# Shaping an antibody against a GNAT-family acetyltransferase

The starting design is an antibody Fv that rests its heavy-chain and light-chain loops against a GNAT-family acetyltransferase from Lactobacillales. All structures and binding outcomes here are computed predictions, not laboratory measurements.

Target sequence: MLGGKPLQIITKINYPISIQQFLKLYKTANFVQGKWHDDPTRLQAMLDNTQLTVSLWDGPSLIGLARCLTDFEYTCYLSEIVVHPDYRGRHLGERLIHQIRAYLGNRVSLILRADHSAIGFYSKIGLTRVNNLFRIHREA

Starting design: VH: QVQLVQSGAEVKKPGASVKVSCKAFGYTFTRYFIHWVRQAPGQGLEWVGWIVADTGLTNYAQKFQGRVTMTRDTSISTAYMELSRLRSDDTAVYYCARSSPRRQALDIWGQGTMVTVSS VL: DIQMTQSPSSVSASVGDRVTIACRASESIKNKLNWYQQRPGKAPQLLIYAASNLQSGVPSRFSGSGSGTDFTLTINSLQPEDFATYYCQQNYSSTLTFGGGTKLEIK

Residues are numbered sequentially along each chain, not by an antibody scheme.

Heavy-chain F33, W50 and L57 gather around target Y103, which also hydrogen-bonds with heavy-chain Q104. Heavy-chain T55 and L57 cover the neighbouring helical residue, target A102, while heavy-chain T55 and D54 hydrogen-bond to the target backbone. Heavy-chain P101 and R102 lie against target F72, and heavy-chain R31 forms a salt bridge with target E73. Light-chain K30 pairs with target D48, and light-chain Y92 and S94 meet target P16 and I13, respectively.

## The heavy-chain loops

What does heavy-chain R31Y/R102F do?

Result: The pair is predicted to impair binding and is not kept. Heavy-chain Y31 stays against target R107 and gains a backbone hydrogen bond with it, but the salt bridge to target E73 is gone. Heavy-chain F102 meets target F72, as the arginine did. The lost charge pair is a plausible cost, though the trial does not separate the changes.

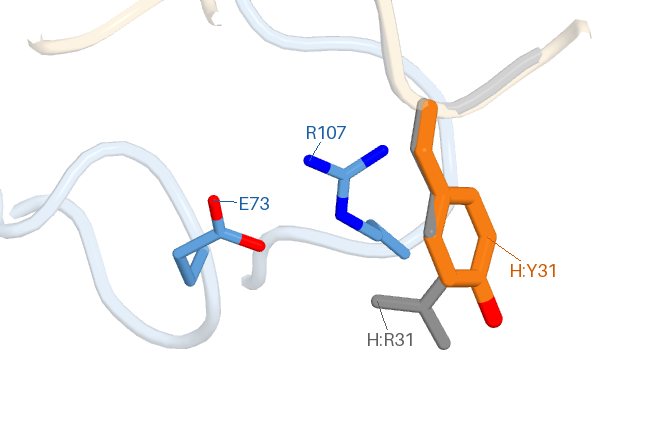
Heavy-chain R31Y, with the old side chain in gray, the new one in orange, and target E73 and R107 in blue. Each close-up shows one of several predicted models, with close polar atoms joined by dashes; a bond that most other predictions lack is treated as absent in the text.

How does heavy-chain L57I, in CDR-H2, fare?

Result: The modelled interface deteriorates sharply, so the starting design stays. Leucine lay across target A102 and Y103, whereas the isoleucine variant cannot be placed reliably. The two residues are the same size, which suggests a problem of shape: isoleucine branches at the beta carbon, right beside the backbone.

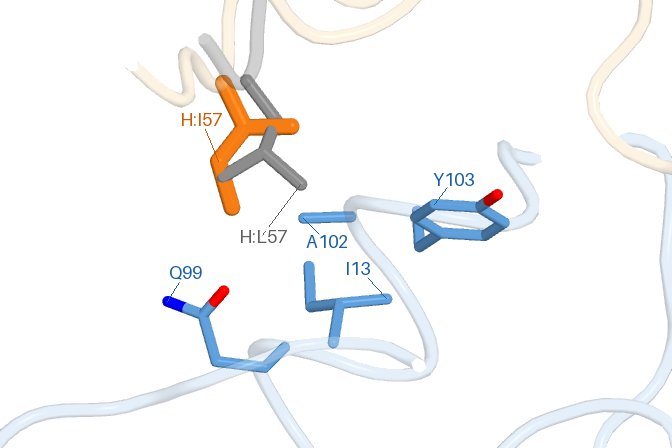
Heavy-chain L57I beside target I13, Q99, A102 and Y103.

## CDR-L3 at the strand, CDR-H2 at the helix

What comes of light-chain T95D?

Result: This change is predicted to improve binding and joins the best design so far. Threonine had no lasting contact with the target, but aspartate forms a salt bridge with K12 on a target strand. Giving that positive lysine a negative partner probably accounts for the gain.

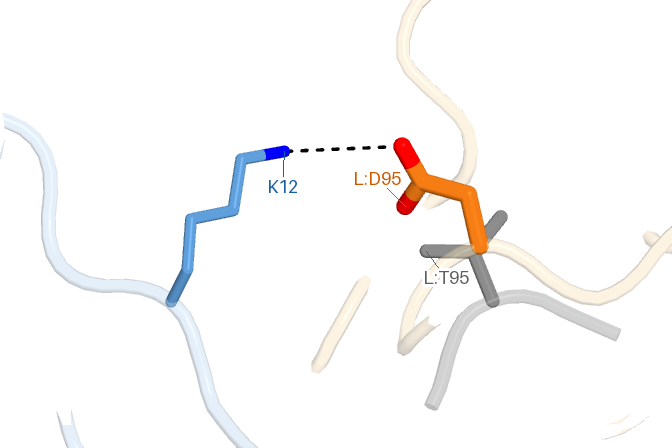
Light-chain T95D with target K12.

What does heavy-chain L57I do with light-chain D95 in place?

Result: It is again predicted to destabilize the complex greatly, and is dropped. No dependable arrangement replaces leucine's contacts with target A102 and Y103. The new salt bridge apparently cannot compensate.

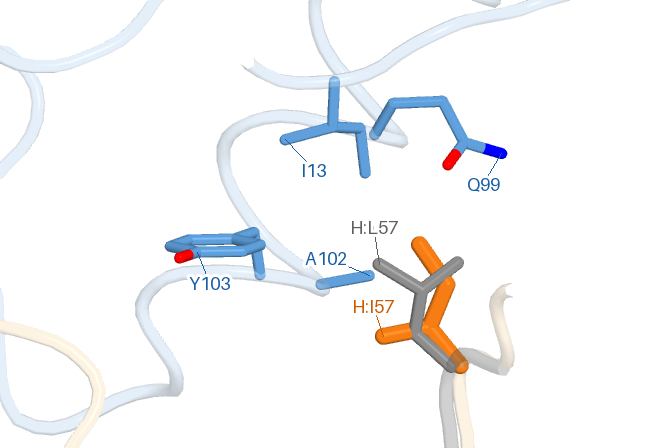
Heavy-chain L57I with target I13, Q99, A102 and Y103.

What about heavy-chain L57A with light-chain D95S?

Result: The modelled interface deteriorates, and neither change is kept. Alanine still touches target A102 but falls short of Y103, while neutral serine gives up the salt bridge to target K12. Either loss could contribute.

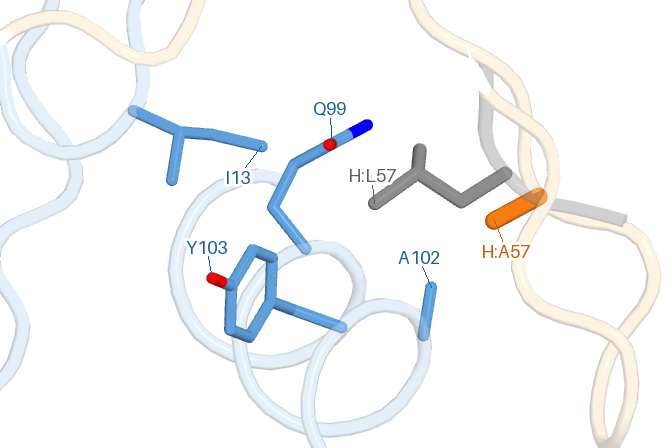
Heavy-chain L57A near target I13, Q99, A102 and Y103.

How does heavy-chain L57H with light-chain S94F turn out?

Result: The combination is predicted to impair binding and is set aside. Histidine keeps target A102 and hydrogen-bonds to target Q99, but loses leucine's contact with Y103. Where serine touched target I13, phenylalanine also reaches target N14 and Y103, and its backbone bonds to that of N14. These additions may not make up for replacing a nonpolar side chain against the helix, or the bulky phenyl ring may carry its own cost.

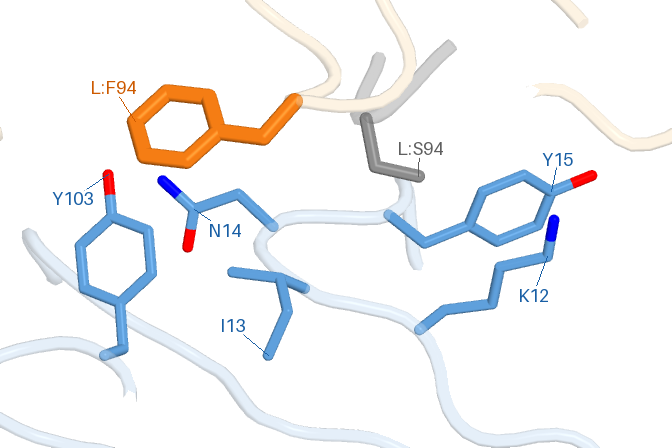
Light-chain S94F among target I13, N14, Y15 and Y103.

What happens with light-chain S93L/D95L?

Result: These changes are predicted to destabilize the complex and are not carried forward. Light-chain L93 settles against target Y15 and P16, which serine only grazed, and heavy-chain D54 gains contact with target G105. Light-chain L95, however, loses the salt bridge to target K12 and finds no other partner. That loss seems to outweigh the added nonpolar contact.

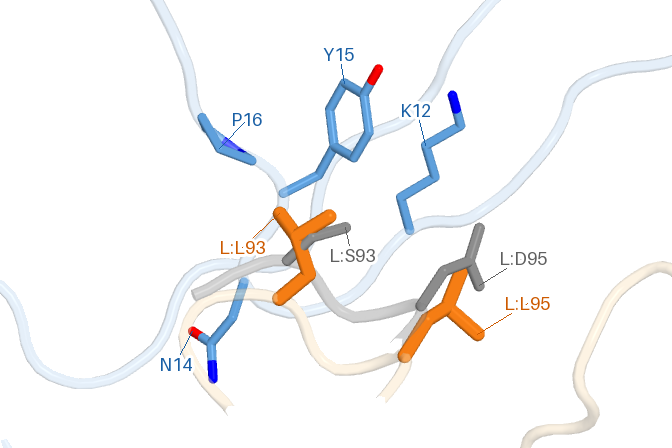
Light-chain S93L/D95L with target K12, N14, Y15 and P16.

## The charged patch at CDR-H1

What is the effect of heavy-chain R31D?

Result: Reversing the charge is predicted to impair binding, so arginine stays. Arginine paired with target E73 while sitting near the like-charged target R107; aspartate pairs with R107 instead. Heavy-chain R102 takes over the bridge to E73 and light-chain K30 leans on target D48, but heavy-chain P101 loses a backbone hydrogen bond to target Y103. The charges look well matched, so the contacts give no clear explanation, although that lost bond may matter.

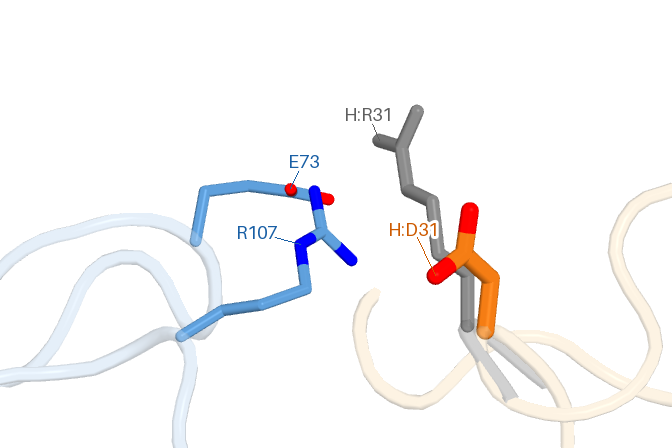
Heavy-chain R31D with target E73 and R107.

## The helix end and the loop around target P16

What does heavy-chain D54G/L57F do?

Result: The modelled interface deteriorates severely, and the pair is discarded. Phenylalanine retains target A102 and Y103 and extends to I13 and Q99, and the light chain gains contacts with target D48 and I13. Glycine loses aspartate's hydrogen bond to the backbone of target N106. That loss, a more flexible loop or a poorly fitting ring could each be responsible.

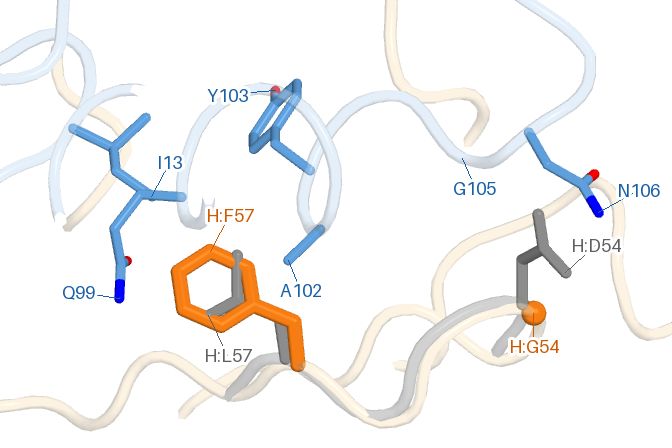
Heavy-chain D54G/L57F with target I13, Q99, A102, Y103 and N106.

How does heavy-chain L57Y with light-chain S93M fare?

Result: Together they are predicted to destabilize the complex, and neither is retained. Tyrosine keeps leucine's partners, adds target I13 and hydrogen-bonds to target Q99. Methionine rests on target Y15 and P16, which serine hardly reached. Yet light-chain D95, though unchanged, loses its salt bridge to target K12. The extra bulk may shift the interface enough to break it.

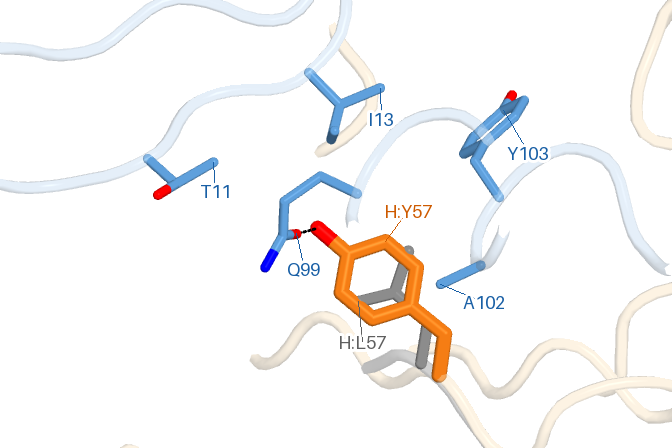
Heavy-chain L57Y beside target I13, Q99, A102 and Y103.

What follows from heavy-chain L57V with light-chain Y92W?

Result: This pair is predicted to impair binding greatly and is dropped. Valine reaches target A102 but no longer Y103, while tryptophan meets target P16 as tyrosine did. Valine is beta-branched like isoleucine, making it the likelier cause, though tryptophan cannot be ruled out.

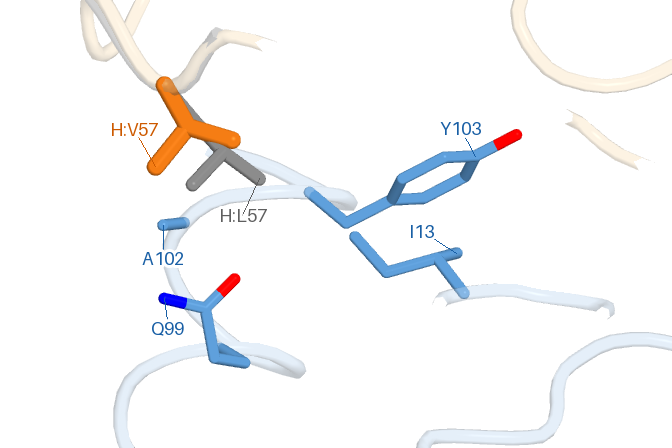
Heavy-chain L57V near target I13, Q99, A102 and Y103.

What about heavy-chain T55S with light-chain Y92L?

Result: Predicted binding is essentially unchanged, and the best design so far stands. Serine preserves both threonine's contact with target A102 and its hydrogen bond to that residue's backbone, suggesting that the hydroxyl matters more than the methyl. Leucine only brushes target N14 and P16, so tyrosine's fuller contact with P16 may be dispensable, unless the two changes offset each other.

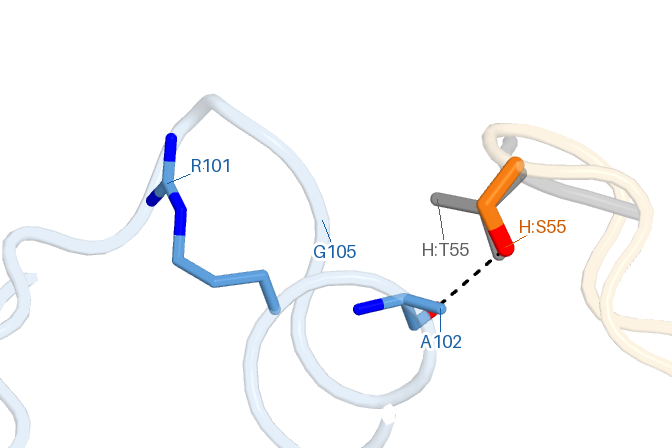
Heavy-chain T55S with target R101, A102 and G105.

How does heavy-chain D54L/L57T turn out?

Result: It is predicted to destabilize the complex severely and is not kept. The old residues bonded to the backbone of target N106 and covered target A102 and Y103; the variant's placement is too uncertain to read contacts from. The outcome fits a poor tolerance for beta-branching at heavy-chain position 57, but leucine's inability to make aspartate's hydrogen bond may also count.

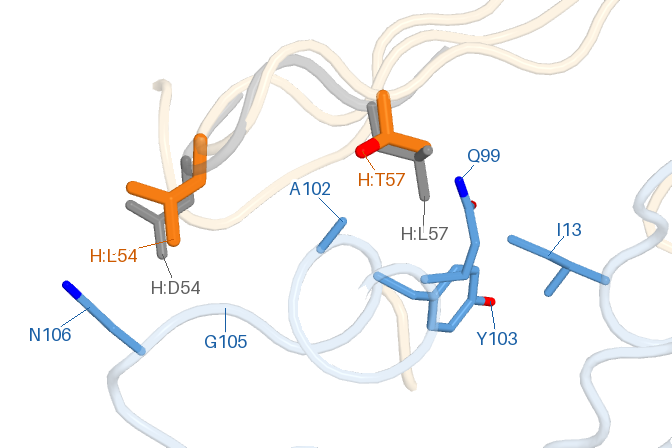
Heavy-chain D54L/L57T with target A102, Y103, G105 and N106.

## CDR-H3 and the light-chain loops

What does heavy-chain Q104M with light-chain S94G do?

Result: The modelled interface improves, and both changes are carried forward. Methionine gives up glutamine's hydrogen bond to target Y103 and only skims the ring, while heavy-chain P101 now rests against it. Glycine trades serine's contact with target I13 for a backbone-to-backbone hydrogen bond with target N14. Lacking a side chain may let the loop lie closer to the target, but neither change can be credited alone.

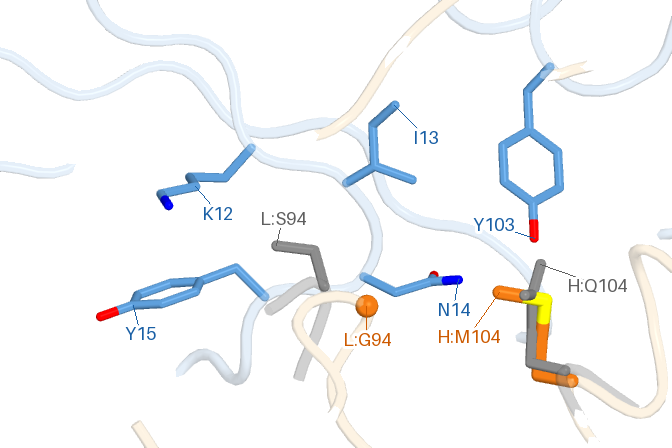
Light-chain S94G and heavy-chain Q104M with target I13, N14 and Y103.

What comes of light-chain N53T/N91D?

Result: The pair is predicted to stabilize the complex and enters the best design so far. Neither position, in CDR-L2 and CDR-L3 respectively, holds a contact with the target before or after. Elsewhere, heavy-chain M104 takes the place of heavy-chain P101 against target Y103. An indirect effect on the loops is possible, but the contacts do not settle the cause.

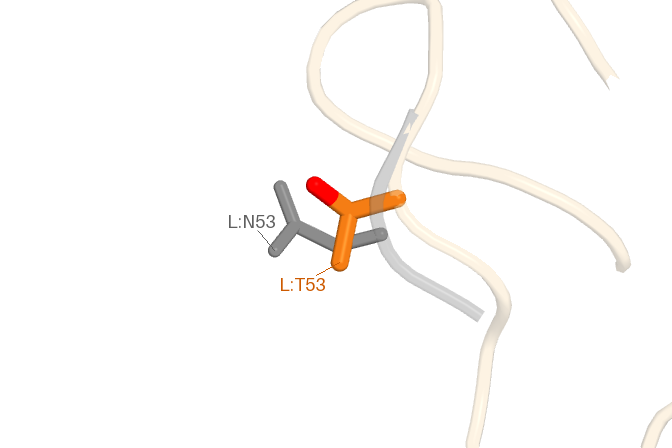
Light-chain N53T, with no target residue near enough to be drawn.

How does light-chain G94S/D95T fare?

Result: Restoring these starting residues is predicted to impair binding, so glycine and aspartate remain. Glycine's backbone had by now bonded to those of target I13 and N14, whereas serine bonds only to the backbone of I13. Threonine loses the salt bridge to target K12. This agrees with the earlier gain from light-chain T95D alone, while leaving glycine's share uncertain.

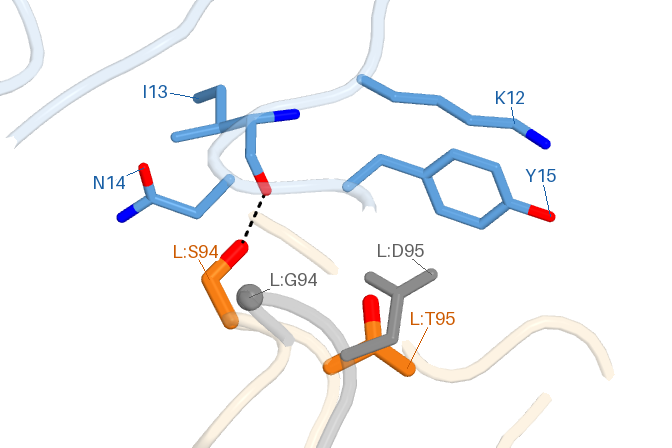
Light-chain G94S/D95T with target K12, I13, N14 and Y15.

## The whole interface

The best design overall carries heavy-chain Q104M and light-chain N53T/N91D/S94G/T95D. It is predicted to bind far better than the starting design, and its interface is modelled with confidence.

Final design: VH: QVQLVQSGAEVKKPGASVKVSCKAFGYTFTRYFIHWVRQAPGQGLEWVGWIVADTGLTNYAQKFQGRVTMTRDTSISTAYMELSRLRSDDTAVYYCARSSPRRMALDIWGQGTMVTVSS VL: DIQMTQSPSSVSASVGDRVTIACRASESIKNKLNWYQQRPGKAPQLLIYAASTLQSGVPSRFSGSGSGTDFTLTINSLQPEDFATYYCQQDYSGDLTFGGGTKLEIK

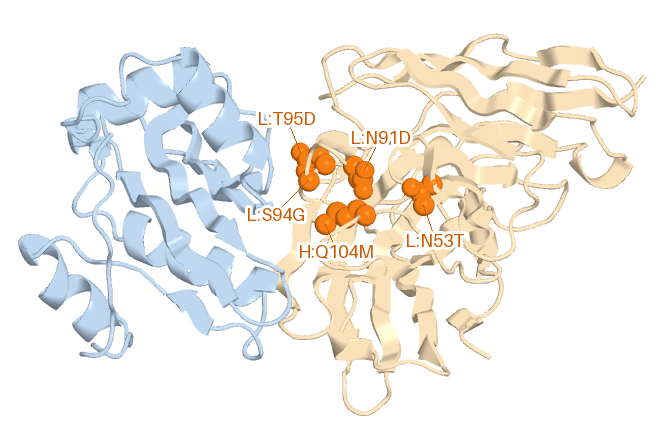
The final complex, with the target in pale blue, the binder in pale orange and side chains that differ from the start as orange spheres.

The predictions favor a nonpolar cradle for target A102 and Y103, built from heavy-chain F33, W50, L57 and M104, with a small hydroxyl-bearing residue at heavy-chain position 55 bonding to the helix backbone. Leucine is preferred at heavy-chain position 57. Every design replacing it fared worse, and always by a wide margin with a beta-branched residue, although only isoleucine was tried alone.

Along the target strand, the best-supported gain is aspartate at light-chain position 95, facing target K12. Glycine beside it appears to suit backbone pairing with target I13 and N14. Like heavy-chain M104 and the noncontacting light-chain T53 and D91, it is supported only as part of a pair. At target E73, the predictions favor heavy-chain R31 over aspartate, while heavy-chain P101 and R102 cover target F72.

They argue against beta-branching at heavy-chain position 57, against any change that breaks the salt bridge to target K12, and against adding bulk merely to touch more of the target.